The target was the ChsH2 rubredoxin-like zinc ribbon domain-containing protein from Devosia.

Target sequence: MKRQLTLEYAFEFGALEPYYSAVARGVALASVCEQCGYAAFPARILCPKCASSYVKWKPLLGRAQIVHRTTGAKHEFALVRFDGADTQTVVRLHTIPPHASHGWLIVPRDDLIGLWLGAAASDAGKED

Starting minibinder: GIRIRIDFIIDEEGDKASVKITITQGGKRLDFEIKVDSKEKGEKLLKLVERISKKIEEQSKTQDPMQLAWELVREGEKIKEEN

Backbone model:
């Protein structure tokens, strides 16, 4: 007998709206805890260090150091730390040389959802 | 908004299992599928799905749930490639 489990989740952007809007433009918008200075990217509305909900927004350069690469069957991922952030996070890699030690947040294209690193900085990081 | 759908299926013999992760945002869609062909890997994959779903339910209001979806995909690929 075939067994099946289906889970479905829908999320509103909520207080994270500035972060999602910035990512759509290729901008690494970090949340900085006003109480302790912890800088998170991806953004966190509740500070993981001190639990304060008072954050301010700070655009980062968009460069990330590659800590560890993981290659799946059809996808390449990396654990990275964005310059200026205290957090590590998993991102997708897009056309980054195998010996590269860093990458740049890129503007999502029509088929790119989430955080992606590419070999070169995006023009979308320019100030509006 | 973001929509995340996780479909876990195990075959009638119990020796083939898969998880499909569908992510939708702004009219864009991304699919991942991880297939395993042993009962042991299928059980590990189910436990992973259950662990990630609990994290999504607990943490998604204060952080980007895409990170939990990537954790599922990354860990699922590791289970597939064991041995």
């Amino acid at each position: 007998m075939k067994r099946q489990l289906t889970l479905e989740y829908a999320f509103e952007f909520g207080a994270l709206e500035p972060y999602y809007s910035a990512v759509a433009r290729g901008v690494a918008l970090a949340s900085v805890c006003e109480q302790c200075g912890y800088a998170a990217f991806p953004a966190r509305i509740l500070c993981p260090k001190c639990a304060s909900s008072y954050v301010k927004w700070k655009p980062l350069l968009g460069r990330a150091q590659i800590v560890h690469r993981t290659t799946g069957a059809k996808h390449e991922f990396a654990l990275v730390r964005f310059d200026g952030a205290d957090t590590q996070t998993v991102v997708r890699l897009h056309t980054i040389p195998p010996h590269a030690s860093h990458g740049w947040l890129i503007v999502p294209r029509d088929d790119l959802i989430g955080l992606w690193l590419g070999a070169a900085a995006s023009d979308a990081g320019k100030e509006d | 908004g973001i929509r995340i759908r996780i479909d876990f299926i195990i075959d009638e013999e119990g020796d083939k299992a898969s998880v499909k992760i569908t992510i939708t945002q702004g009219g864009k869609r991304l699919d991942f599928e991880i297939k395993v062909d042993s009962k042991e890997k299928g059980e590990k994959l189910l436990k992973l799905v259950e662990r990630i779903s609990k994290k999504i339910e607990e943490q998604s209001k204060t952080q980007d749930p895409m990170q939990l979806a990537w954790e599922l995909v990354r860990e699922g690929e590791k289970i597939k490639e064991e041995n």

All structures and effects below were computed, not measured, with each effect coming from a comparison of predicted interfaces.

## Round 1: D64→H/R74→K

D64→H/R74→K was predicted to be neutral, and the starting design remained the template, the best design so far. In a binder loop, histidine stayed against target Y19 and Y20 but lost aspartate's hydrogen bond to Y20. On helix 2, lysine kept the positive charge and hydrogen-bonded to target H68 instead of T70, so losses and gains may have balanced.

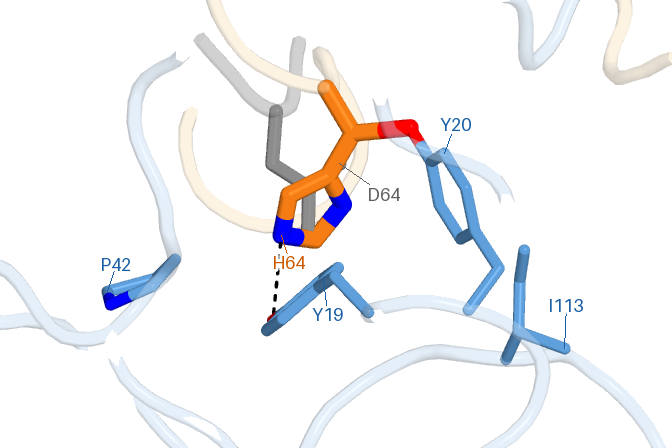
D64→H beside target Y19, Y20, P42 and I113, with the old side chain gray, the new one orange and the target blue. The close-ups each come from a single predicted structure, whose polar contacts are dashed; a bond that most other predictions lack is treated as absent in the text.

## Round 2: I2→R/R74→L

Computed binding went down with I2→R/R74→L. On the binder's first strand, I2 had nestled among target F11, F13 and Y20. Arginine kept the backbone bond to F11 but left Y20 for I113, bringing charge to an aromatic patch. L74 touched target L79 and V90 but could not hydrogen-bond to T70. Either swap could have been responsible.

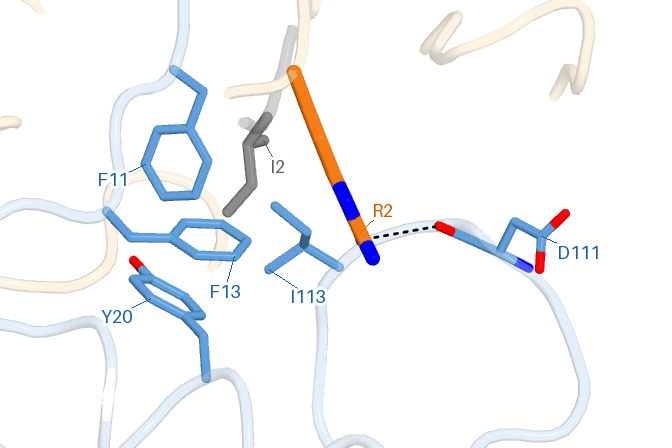
I2→R with target F11, F13, Y20 and I113.

## Round 3: I2→E/W70→Y

The pair I2→E/W70→Y was computed to be unfavorable. Glutamate retained the backbone bond to target F11 but none of isoleucine's side-chain contacts with the aromatic patch. On helix 2, the smaller tyrosine stayed against target V90 and R92 and hydrogen-bonded to R92, but lost F77. Both positions gave up nonpolar contact, a plausible cause.

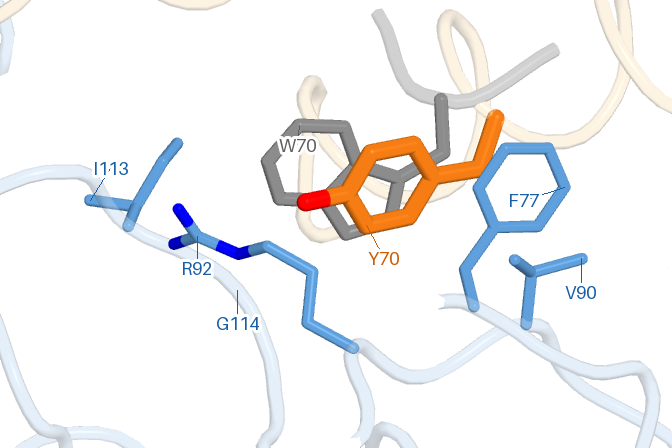
W70→Y with target F77, V90 and R92.

## Round 4: Q67→M

Q67→M left predicted binding about the same. This helix 2 glutamine had hydrogen-bonded to target T89 and the backbone of V90, whereas methionine kept only the contact with P42. Those bonds appeared dispensable, perhaps because a nonpolar side chain costs less to remove from water.

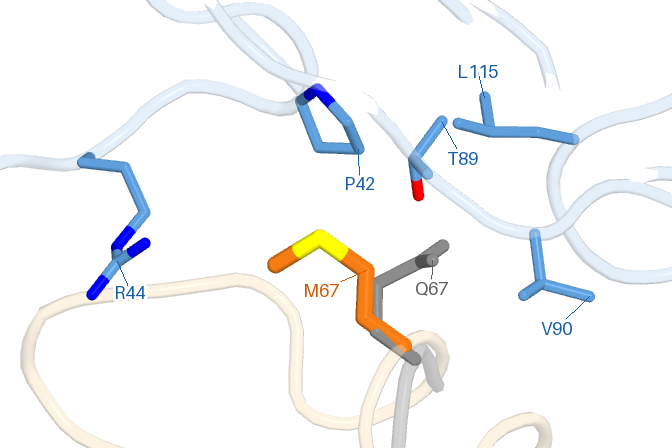
Q67→M with target P42, T89 and V90.

## Round 5: L46→F/I56→L

L46→F/I56→L, both on helix 1, had no clear effect on computed binding. Position 46 only grazed target L5 with either side chain. L56 rested against target Y9 and F11 as isoleucine had, consistent with either aliphatic shape suiting those rings.

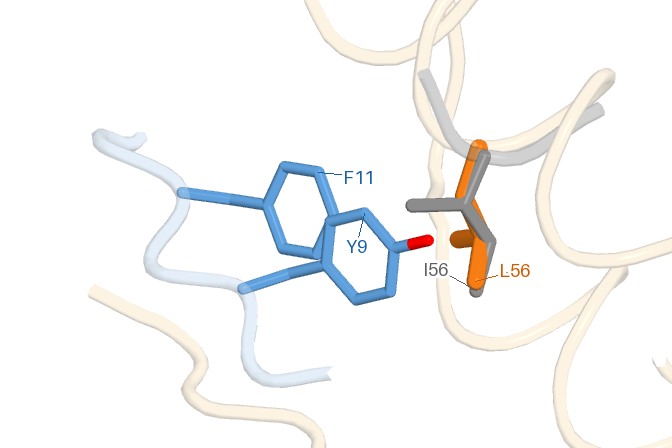
I56→L with target Y9 and F11.

## Round 6: I23→M

The swap I23→M was predicted to be neutral. On strand 2, both side chains made only marginal contact with target I113, so there was probably little to gain or lose. A few contacts faded elsewhere, including binder I4 with target F11, without evident cost.

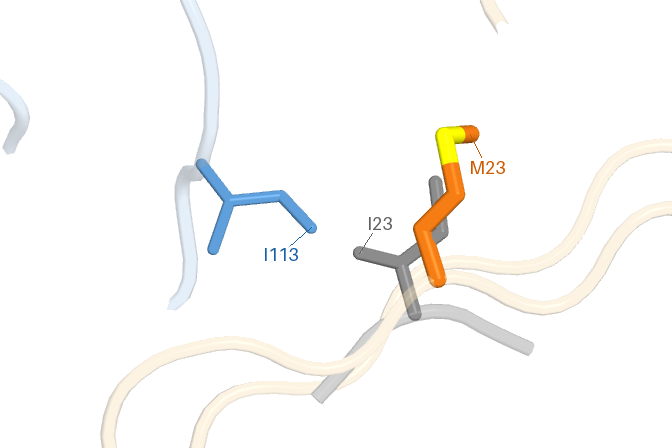
I23→M near target I113.

## Round 7: I2→E/F8→P

I2→E/F8→P was predicted to destabilize the complex. E2 touched target F11 and F13 this time but lost Y20. F8 had formed a backbone hydrogen bond with target L5, part of the pairing between the two proteins' strands. Proline, which lacks an amide hydrogen and fits strands poorly, lost that bond. Every design that charged position 2 fared worse, although each carried a second swap.

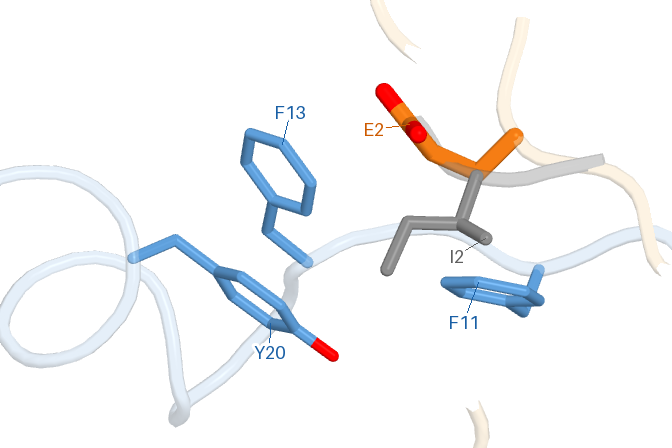
I2→E with target F11, F13 and Y20.

## Round 8: R5→L/E77→Q

Computed binding held steady with R5→L/E77→Q. On strand 1, leucine replaced a salt bridge to target E8 with simple contact, and on helix 2, glutamine drew back from target G72. Binder D7 and S53 gained hydrogen bonds to target Q4 and Y9, possibly compensating. The salt bridge did not appear essential.

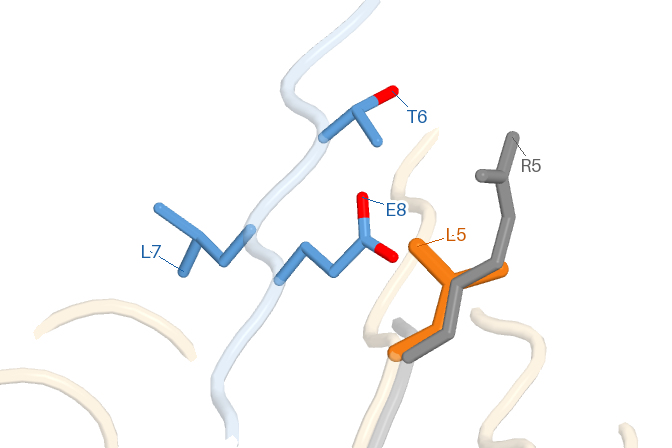
R5→L with target T6, L7 and E8.

## Round 9: T62→Q/W70→Y

Predicted binding was stronger with T62→Q/W70→Y, which became the template. In the loop, Q62 preserved threonine's backbone bond to target I45 and its contact with L46. Y70 kept tryptophan's target partners F77, V90 and R92, and its hydroxyl reached the backbone of I113. Binder R74 also gained target H68 and F77.

The same tyrosine had been part of the unfavorable pair in round 3, which suggested that E2 was the liability there. Neither of the present swaps was tested alone, so the gain belonged to the pair.

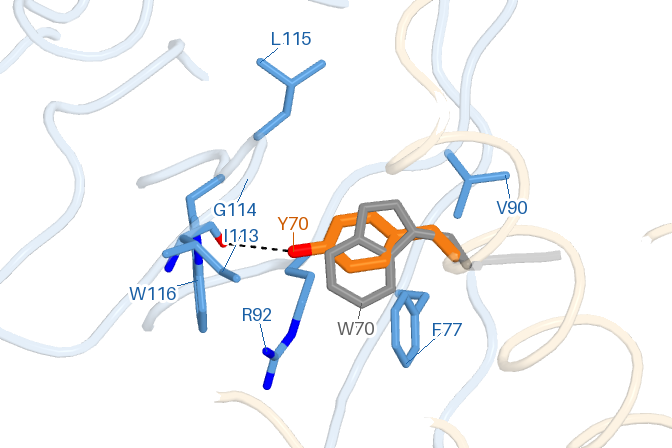
W70→Y with target F77, V90, R92 and I113.

## Round 10: R3→Y/E12→I

R3→Y/E12→I was predicted to be deleterious. On strand 1, R3 had touched target A10, and tyrosine added contact with E8 and Y9 and a hydrogen bond to E8. In the following loop, I12 bonded to the backbone of target M1, as glutamate had. These local contacts did not explain the decline, though binder I2, I10 and K28 lost touch with target Y20, R3 and I113, respectively.

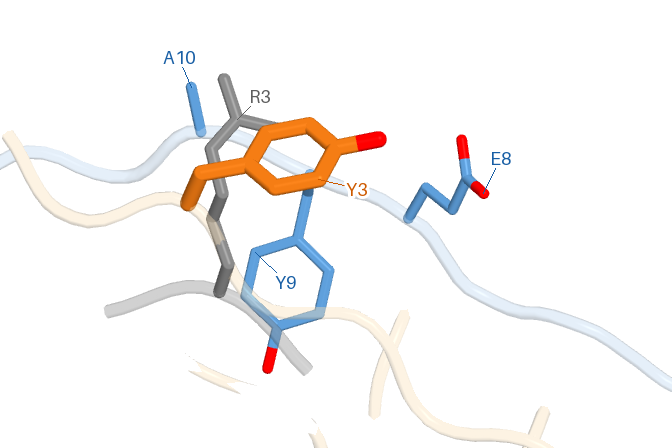
R3→Y with target E8, Y9 and A10.

## Round 11: Q25→L

Q25→L made no appreciable difference to predicted binding. From strand 2, leucine met target F13 and I113 just as glutamine had. Although these neighbors are nonpolar, a greasier side chain found no additional partners.

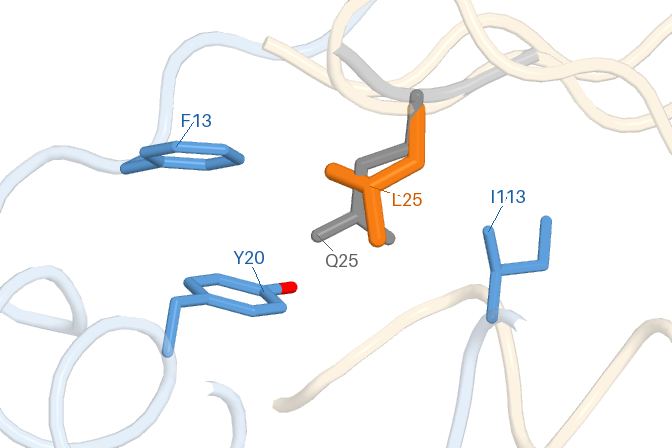
Q25→L with target F13, Y20 and I113.

## Round 12: K61→A/E81→Q

K61→A/E81→Q was computed to be favorable and was carried forward. Loop position 61 only brushed target I45 before and after. Near the end of helix 2, E81 had lacked a stable partner, whereas glutamine hydrogen-bonded to the backbone of target T71. An amide can donate a hydrogen bond where a carboxylate cannot, a plausible explanation, though the swaps were not separated.

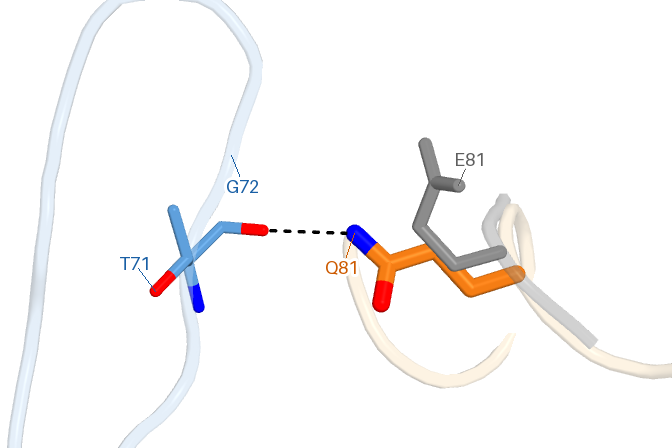
E81→Q with target T71 and G72.

## Round 13: E57→I/Q81→I

With E57→I/Q81→I, predicted binding was weaker. On helix 1, isoleucine still touched target Y9 but lost the hydrogen bond E57 made to it in this template. I81 lost the bond to target T71 and found no lasting contact. Both swaps removed a polar link, and either loss could have mattered.

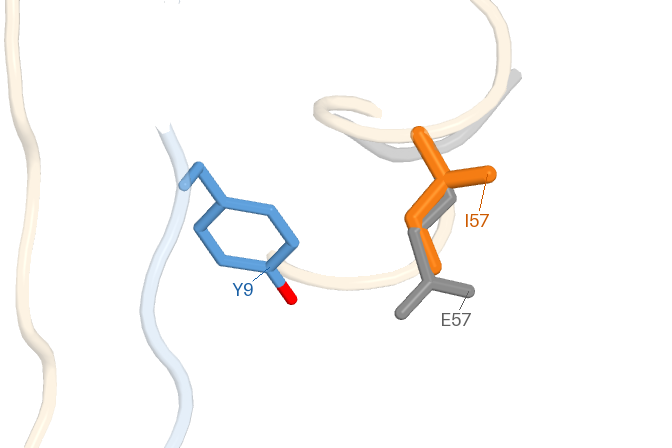
E57→I beside target Y9.

## Round 14: Q25→L

Repeated on the newer template, Q25→L was again predicted to be neutral. Leucine once more matched glutamine's contacts with target F13 and I113, supporting the view that this position accepted either a polar or a nonpolar side chain.

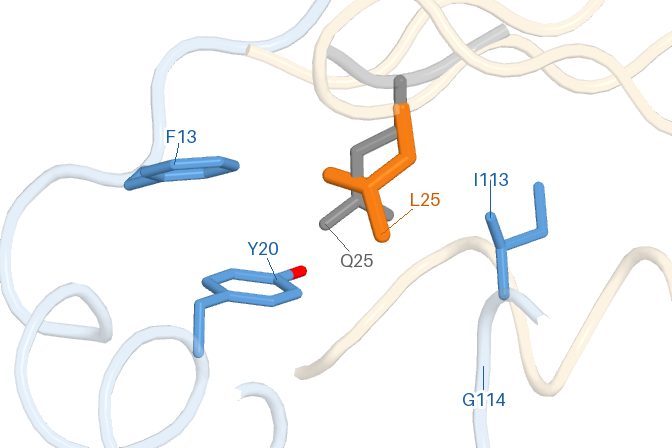
Q25→L with target F13, Y20, I113 and G114.

## Round 15: L30→E

L30→E was predicted to stabilize the complex and gave the new template. On strand 3, leucine had leaned against target R92 and I113. Glutamate gave up I113 and formed a salt bridge with R92, while binder I23 gained contact with target L112. Pairing with the arginine apparently outweighed any repulsion from nearby target D110. As a lone swap, it could be credited with the gain.

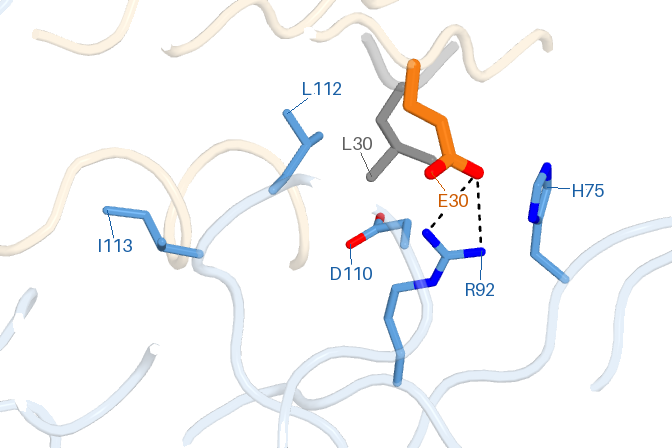
L30→E with target R92, D110 and I113.

## Round 16: I56→L/Q63→T

I56→L/Q63→T was computed to be neutral and was not kept. L56 again preserved the contacts with target Y9 and F11, and in the loop, threonine lay against target R44 as glutamine had. New hydrogen bonds from binder Q25 and S53 to target I113 and Y9 brought no clear predicted benefit.

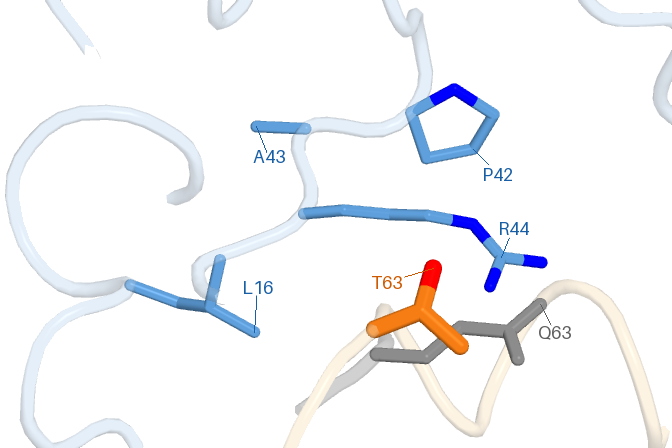
Q63→T with target P42, A43 and R44.

## Round 17: E12→V

Computed binding fell with E12→V. The loop glutamate had no persistent target contact in this template, but valine formed a backbone bond with target R3 and the strand pairing slid by two residues. Binder I4 now paired with target F11 instead of Y9, and I2 lost its bond to F11. Valine's preference for strands may have encouraged the slip, although isoleucine had not shown this shift in round 10.

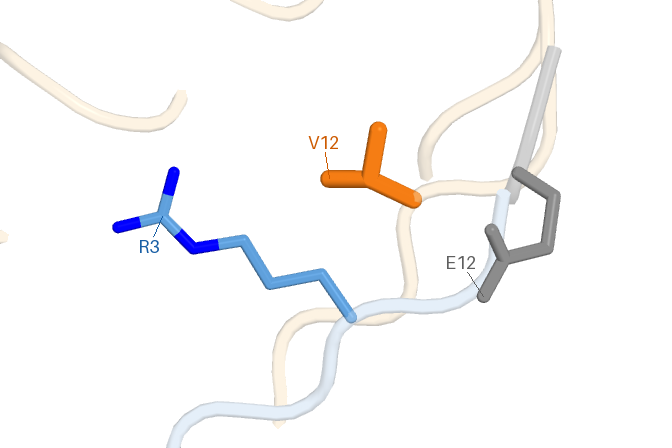
E12→V near target R3, with the old binder laid onto the new pose.

## Round 18: F8→I/E12→V

F8→I/E12→V was likewise computed to be unfavorable. The shifted pairing returned: binder I8 bonded to the backbone of target L7 instead of L5, V12 to R3, and I4 to F11. Since V12 alone had produced this slip, it was the likelier cause, and isoleucine did not restore the alignment.

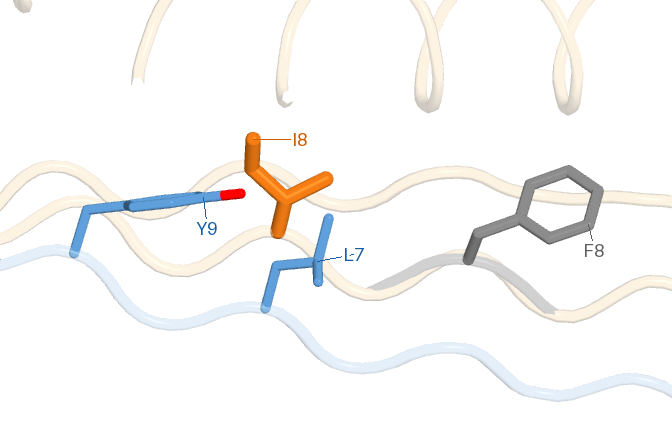
F8→I near target L7 and Y9, with the old binder laid onto the new pose.

## Final design

The best design came from round 15 and carried L30→E/K61→A/T62→Q/W70→Y/E81→Q. Its interface was modelled with confidence, and its predicted binding was far stronger than that of the starting design.

Final sequence: GIRIRIDFIIDEEGDKASVKITITQGGKREDFEIKVDSKEKGEKLLKLVERISKKIEEQSAQQDPMQLAYELVREGEKIKQEN

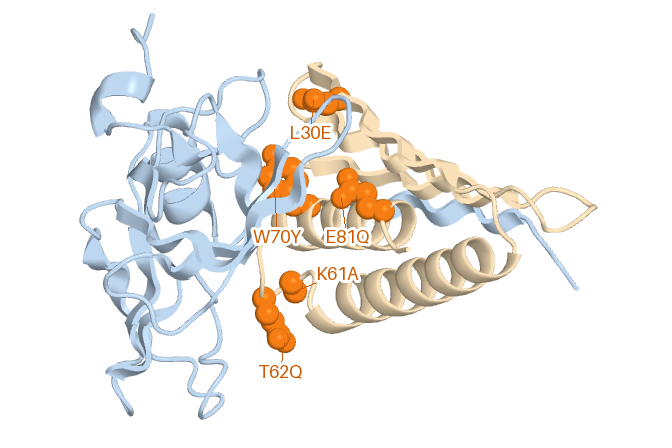
The final complex, with the target pale blue, the binder pale orange and the side chains changed from the start as orange spheres.

## What the target wants

The predictions favored a binder strand paired with the target's N-terminal strand, with binder I2, I4, I6, F8 and I10 bonded to the backbones of target F11, Y9, L7, L5 and R3, respectively. Nonpolar side chains suited the target's aromatic residues: isoleucine at binder position 2 against F11, F13 and Y20, and isoleucine or leucine at 56 against Y9 and F11.

Around target F77, V90 and R92, the best model placed binder F32, Y70, V73 and R74, with an acid at 30 to pair with R92, the only gain traced to a single swap. Polar groups appeared useful at binder positions 57, 74 and 81, reaching target Y9, H68/T70 and T71, though that evidence came from paired swaps. The binder's loop added a backbone bond from Q62 to target I45 and hydrogen bonds from D64 to Y19 and Y20. Binder positions 5, 23, 25, 46, 63, 64, 67 and 77 tolerated the alternatives tried.

The predictions argued most directly against valine at binder position 12, which shifted the strand pairing. With less certainty, they also disfavored charge at 2, proline at 8, and aliphatic replacements for the hydrogen-bonding residues at 57, 74 and 81.